User: The target is ribonuclease VapC from Verrucomicrobiota: MVIDTHVLYWWLDGIPQLSKTARDSIEQASEQGVCLIISAVSLWELAHKEKNGKFSSRQPVADWPKFLRDIPWIKIIDTDADLWLAAAALDWPHRDPADRIIAATALRHGVPVLTKDRVFHESGCPVRAVW
The starting minibinder is: SEALREKYLRGLDEFLRDFLARKRERAKDEAQFRRVERLARRLLRLYRRRLRAEPDKELEKAAFEFEVQMKAIPLKNV

Predicted structure:
């Protein structure tokens, strides 16, 4: 599955907002060797907020790829030109570029998005969302 | 300081306790749980030793690394 930016933060920093269902989904990935997919755009979003003083974490976001690479069932997906174009082409009124990249990543991999964000759960969203 | 170091050591112990409680609920049998428990307790011993040796400024990073490494332990063999 692909996790969104909030789920990444909640999971890595151990924040209680992560629901039991979401936590169980992440643990199931580790148990079955199924990749937990993180878009590089989520790292960009958190790093941007951190630079602007609007987000704080236990370790600098710049160091997060180092910690995440040690987890064999996690994959960080870069945002190439084809993925940007796929995100732009989504038949989805929601305009946020980061959310569109996350949705396009999930479509490319044939997996749902793990997210609390209401816009992913509404009928206009082109990908399946779980929470 | 010794007080700060003790706080982090207690934090590792609490994290392990919570981690093992969750794995016990999800393990299908005692053998599966005991394997995870052995791996987790080995990791705890390594990071307790590391926390005792590191300067105060490195304690938060070491505790965070421990928690990430604990998250990486699979319930099933891979």
């Amino acid at each position: 599955m692909v996790i969104d930016t909030h789920v990444l933060y909640w999971w890595l920093d151990g924040i209680p907002q992560l629901s039991k269902t979401a936590r169980d989904s992440i643990e199931q990935a580790s148990e079955q060797g199924v990749c937990l997919i993180i878009s590089a755009v989520s790292l960009w979003e958190l790093a941007h907020k951190e630079k602007n003083g609007k987000f704080s974490s236990r370790q600098p976001v710049a160091d997060w790829p180092k910690f995440l690479r040690d987890i064999p069932w996690i994959k960080i997906i870069d945002t190439d030109a084809d993925l940007w174009l796929a995100a732009a082409a989504l038949d989805w009124p929601h305009r946020d570029p980061a959310d569109r990249i996350i949705a396009a990543t999930a479509l490319r991999h044939g997996v749902p998005v793990l997210t609390k964000d209401r816009v992913f759960h509404e009928s206009g969203c082109p990908v399946r969302a779980v929470w | 300081s010794e007080a700060l170091r003790e706080k982090y050591l207690r934090g590792l112990d609490e994290f392990l306790r919570d981690f093992l409680a969750r794995k016990r609920e999800r393990a299908k049998d005692e053998a599966q749980f005991r394997r995870v428990e052995r791996l987790a307790r080995r990791l705890l011993r390594l990071y307790r030793r590391r926390l005792r040796a590191e300067p105060d400024k490195e304690l938060e990073k070491a505790a965070f690394e421990f928690e990430v490494q604990m998250k990486a332990i699979p319930l099933k063999n891979v």

Model: All structures and outcomes here are computed predictions, untested by experiment.

User: Is the A63V, V78A variant a stronger or weaker binder than the starting design?

Model: Neither, it is predicted to be about on par. Position 63, in the binder's third helix, only grazes target R58 with either side chain, and loop position 78 makes no lasting contact. The starting design remains the current lead.

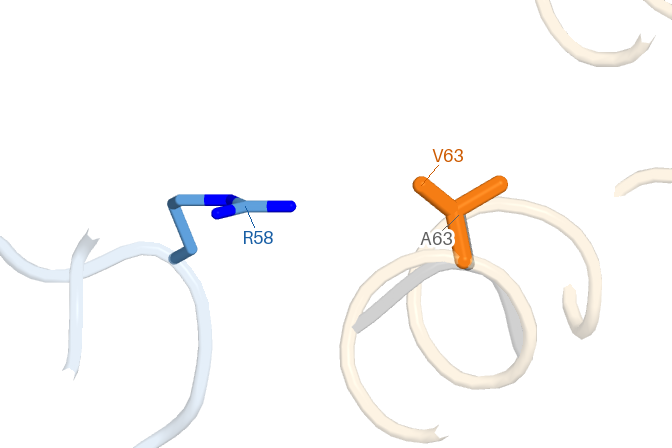
A63V beside target R58, with the old side chain gray, the new one orange and the target residue blue. Only one of the repeated predictions is pictured each time, with dashes for its possible hydrogen bonds; the text counts only contacts that most of the models share.

User: I need a binder at least as good as the current lead. Does E60M, E67Q, L75M clear that bar?

Model: No, it is predicted to fall short. In the lead, helix 3 residues E60 and E67 form salt bridges with target R58, and loop residue L75 rests against target E31. The variant cannot be placed reliably. Losing both negative charges is a plausible cause, though L75M may contribute.

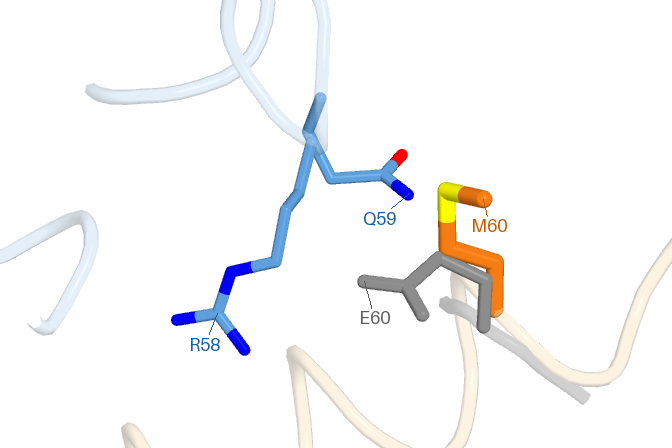
E60M with target R58 and Q59.

User: So if I introduce R26Y, does binding go down?

Model: Yes, predicted binding drops sharply. R26, in the binder's first helix, lies against target E27 and forms salt bridges with E27 and E31. With tyrosine, no dependable binding arrangement emerges, probably because a neutral ring cannot pair with this acidic patch as arginine does.

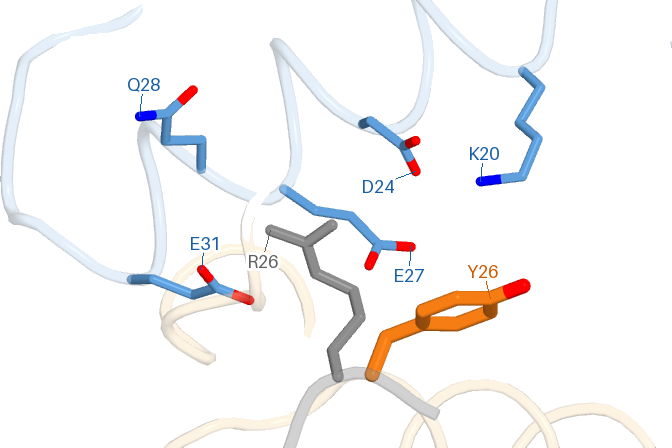
R26Y overlaid on the earlier pose, near target D24, E27 and E31.

User: Does the F64K, K71Q, L75A variant bind less well than the current lead?

Model: Yes, far less well in the predictions. Binder F64, in helix 3, nestles among target L12, R58, Q59 and F67, while K71 leans on target W11 and L75 on target E31. The variant's placement is uncertain. Putting a charge against leucine and phenylalanine is probably costly, but the three effects cannot be separated.

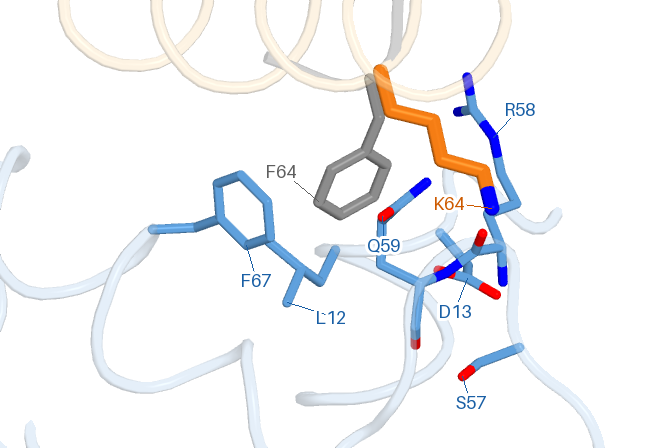
F64K overlaid on the earlier pose, among target L12, R58, Q59 and F67.

User: Is R26H with A72Y stronger or weaker than the current lead?

Model: It is predicted to be weaker. In helix 3, A72 touches only target I71, whereas tyrosine also reaches W11, S30, L36, W73 and I74, with a backbone hydrogen bond to W73. Binder K61 and K71 gain contacts too, although V68 loses target I71. H26, however, merely brushes target E27, and the lost salt bridges may outweigh the added packing.

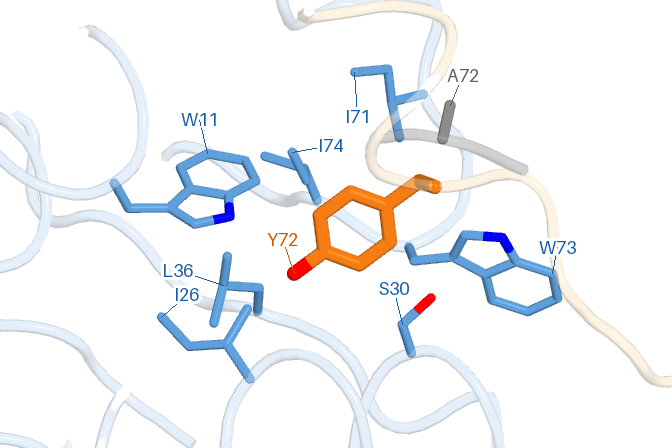
A72Y among target W11, S30, L36, I71, W73 and I74.

User: Does E67D with A72F at least match the current lead?

Model: No, its predicted binding falls short. D67 keeps the salt bridge to target R58, and F72 extends beyond target I71 to W11, L12, L36, W73 and I74. Meanwhile, binder R26 shifts toward target E31 and loses E27, and F64 loses target L12. The larger ring or the shorter acid may nudge the binder off its other contacts.

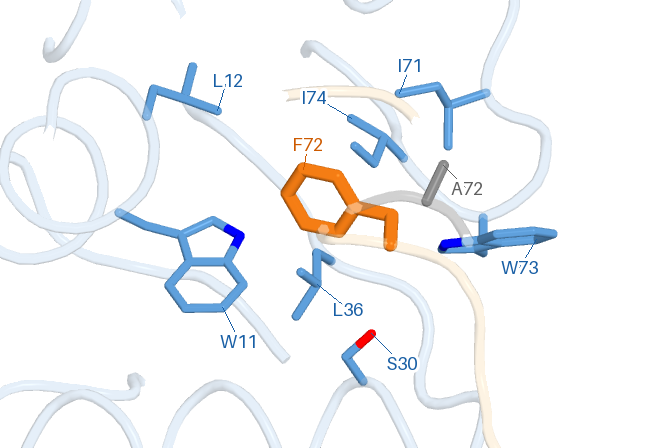
A72F among target W11, L12, L36, I71, W73 and I74.

User: If I introduce E65V and L75H, does binding go down?

Model: Yes, it is expected to drop. In the lead, E65 in helix 3 sits against target F67, and L75 against target E31. The variant has no trustworthy modelled position, so contacts cannot show which replacement matters.

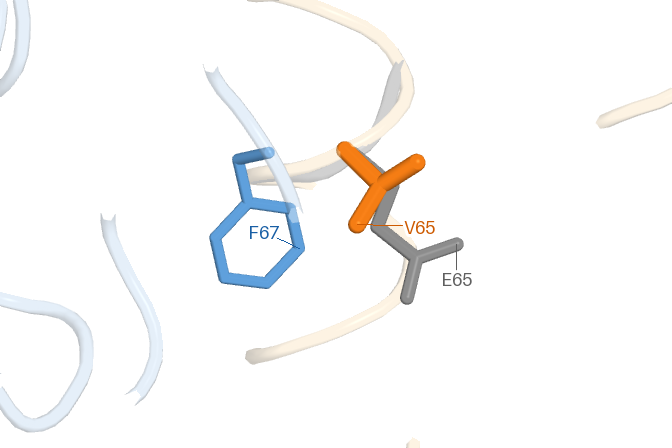
E65V overlaid on the earlier pose, beside target F67.

User: Does the L39A variant bind less well than the current lead?

Model: No, it is predicted to bind about as well. Position 39 lies in the binder's second helix, where neither leucine nor alanine consistently touches the target. The lead is unchanged.

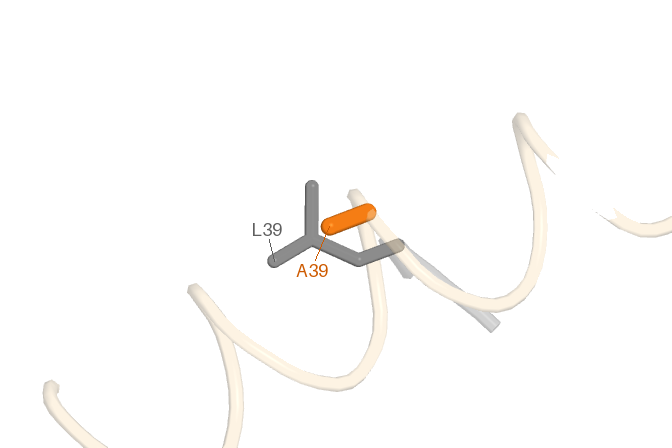
L39A, with no target residue close enough to draw.

User: Is E60Y with K76N a stronger or weaker binder?

Model: Weaker than the current lead, by prediction. E60Y removes a charge that pairs with target R58, and K76N shortens a loop side chain lying along target E31. Either could matter, and how the variant docks is unresolved.

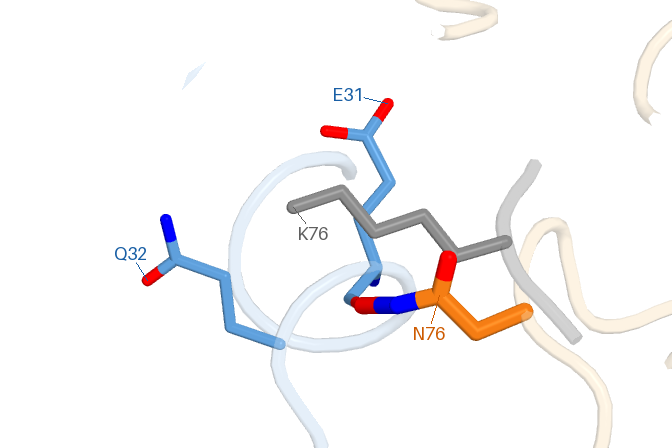
K76N with target E31 and Q32.

User: Is A63G, E67R, K71V at least as good as the current lead?

Model: No, it is predicted to fall far short, and no clear docking emerges. E67R puts a positive charge where the binder paired with target R58, K71V shortens the side chain resting on target W11, and glycine at the peripheral position 63 may loosen the helix. Repulsion, lost packing and flexibility could all contribute.

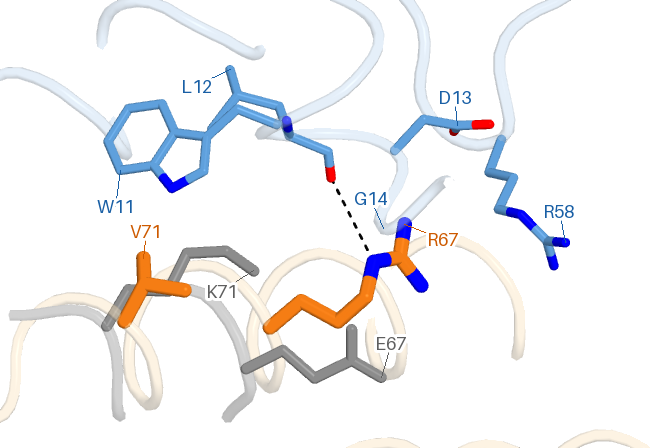
E67R and K71V near target W11, L12 and R58.

User: So if I introduce L75T, does binding go down?

Model: No, predicted binding goes up, and this becomes the current lead. Leucine's packing against target E31 gives way to a hydrogen bond from threonine to target S30. Binder K71 gains contact with target I71 and a backbone hydrogen bond to W73. Binder R26 settles against target E31, while R22 loses its packing against target R23. A small hydroxyl side chain seems to suit this polar spot.

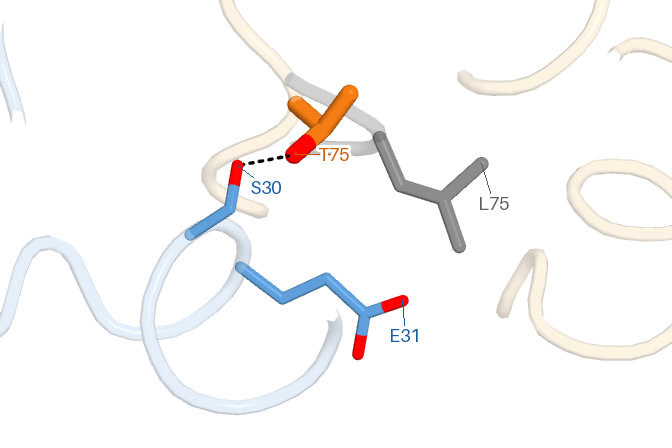
L75T with target S30 and E31.

User: Does P55N, D56E, T75L bind less well than the current lead?

Model: Yes, less well as modelled. Binder positions 55 and 56, where helix 3 begins, have no stable target contact before or after. Leucine at 75 returns to target E31 and gives up the bond to S30, while binder K71 and N77 lose backbone hydrogen bonds to target W73 and E31, respectively. Undoing L75T is the likeliest cause.

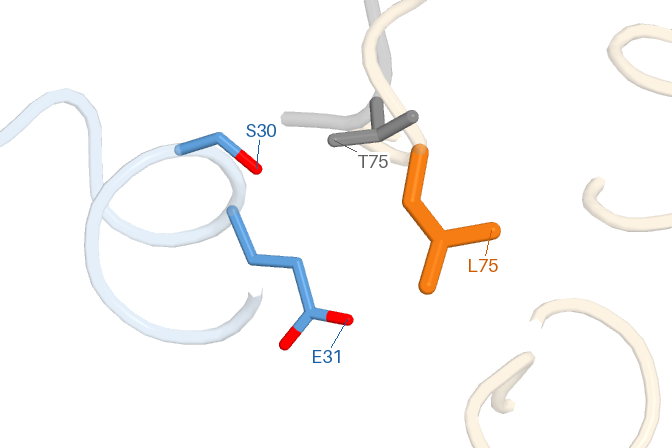
T75L with target S30 and E31.

User: Is V68Q, P74T, K76R stronger or weaker than the current lead?

Model: Stronger in the predictions, so all three replacements carry forward. In helix 3, V68 touches target F67 and I71, whereas glutamine lies against F67 and L12 and hydrogen bonds to the L12 backbone. In the loop, T74 meets target S30 where proline had no regular partner, and R76 lies along target E31, Q32 and G33, which lysine only skimmed.

Binder K23 takes over from R26 in the salt bridge to target E31, and K71 bonds to the target's L12 backbone. T75 trades its bond to target S30 for a backbone bond to E31, while N77 loses its own. No single replacement can be credited.

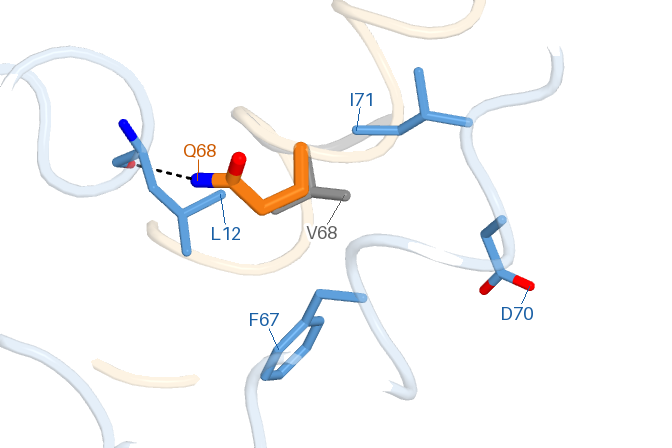
V68Q among target L12, F67, D70 and I71.

User: I need to at least match this lead. Does T75L alone clear that bar?

Model: No, it is predicted to miss by a wide margin. Binder T75 now sits against target E31 and holds it through side-chain and backbone hydrogen bonds. Leucine lacks the hydroxyl, and the variant finds no convincing position, suggesting that threonine anchors the loop.

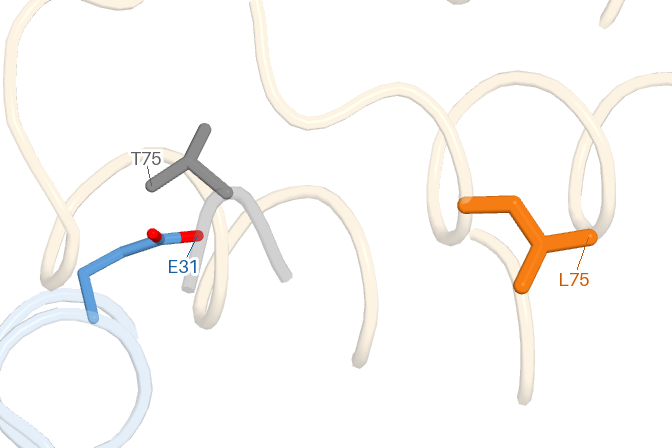
T75L overlaid on the earlier pose, beside target E31.

User: If I introduce L39A and Q69R, does binding go down?

Model: No, computed binding goes up, making this the current lead. Neither position 39 nor position 69, in helix 3, keeps contact with the target in the preceding lead or this variant, so contacts do not explain the gain. L39A alone made little difference earlier, which hints at Q69R without isolating it.

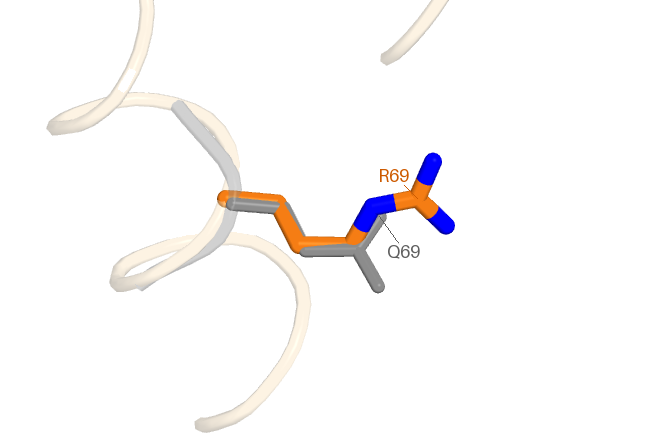
Q69R, with no target residue close enough to draw.

User: Does F64L with I73L bind less well than the current lead?

Model: Yes, it is predicted to bind far less well. Leucine at 64 keeps target Q59 and F67 but loses L12 and R58, while loop position 73 only grazes target E31 either way. Binder K61 also loses target Q59, and K71 its backbone bond to target W73. Leucine probably underfills the ring's site, though I73L may share responsibility.

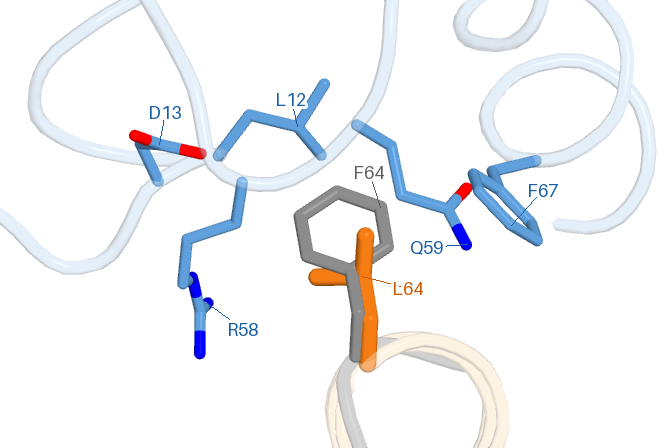
F64L among target L12, R58, Q59 and F67.

User: Which design is best overall?

Model: The one carrying L39A, V68Q, Q69R, P74T, L75T and K76R, which has a confidently modelled interface and is predicted to bind far better than the start: SEALREKYLRGLDEFLRDFLARKRERAKDEAQFRRVERAARRLLRLYRRRLRAEPDKELEKAAFEFEQRMKAITTRNV

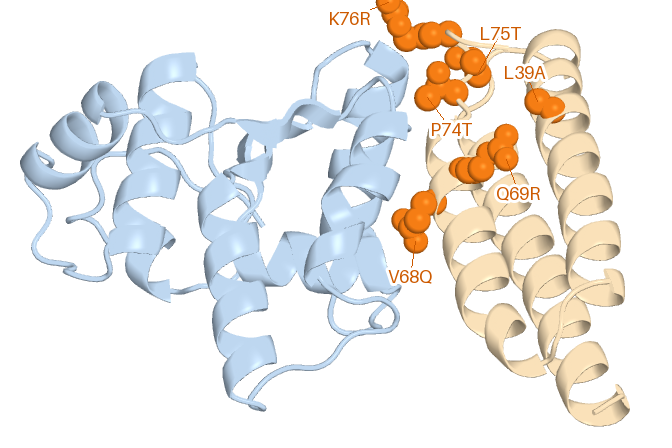
The final complex, with the target pale blue, the binder pale orange and side chains that differ from the start as orange spheres.

User: What does this target want from a binder?

Model: The predictions favor an aromatic F64 against target L12 and F67, flanked by acids at 60 and 67 that pair with target R58. They favor positive charges on helix 1, where R22, K23 and R26 meet the target's D24, E27 and E31. Hydrogen bonds complete the interface: binder Q68 and K71 reach the target backbone around L12, and T75 holds target E31, with T74 and R76 packed alongside.

The clearest things to avoid, by prediction, are tyrosine at 26 and leucine at 75. Variants with several replacements also argue, less directly, against replacing F64, shortening K71, removing the acids facing target R58, or putting a large ring at 72, even though it touches more of the target.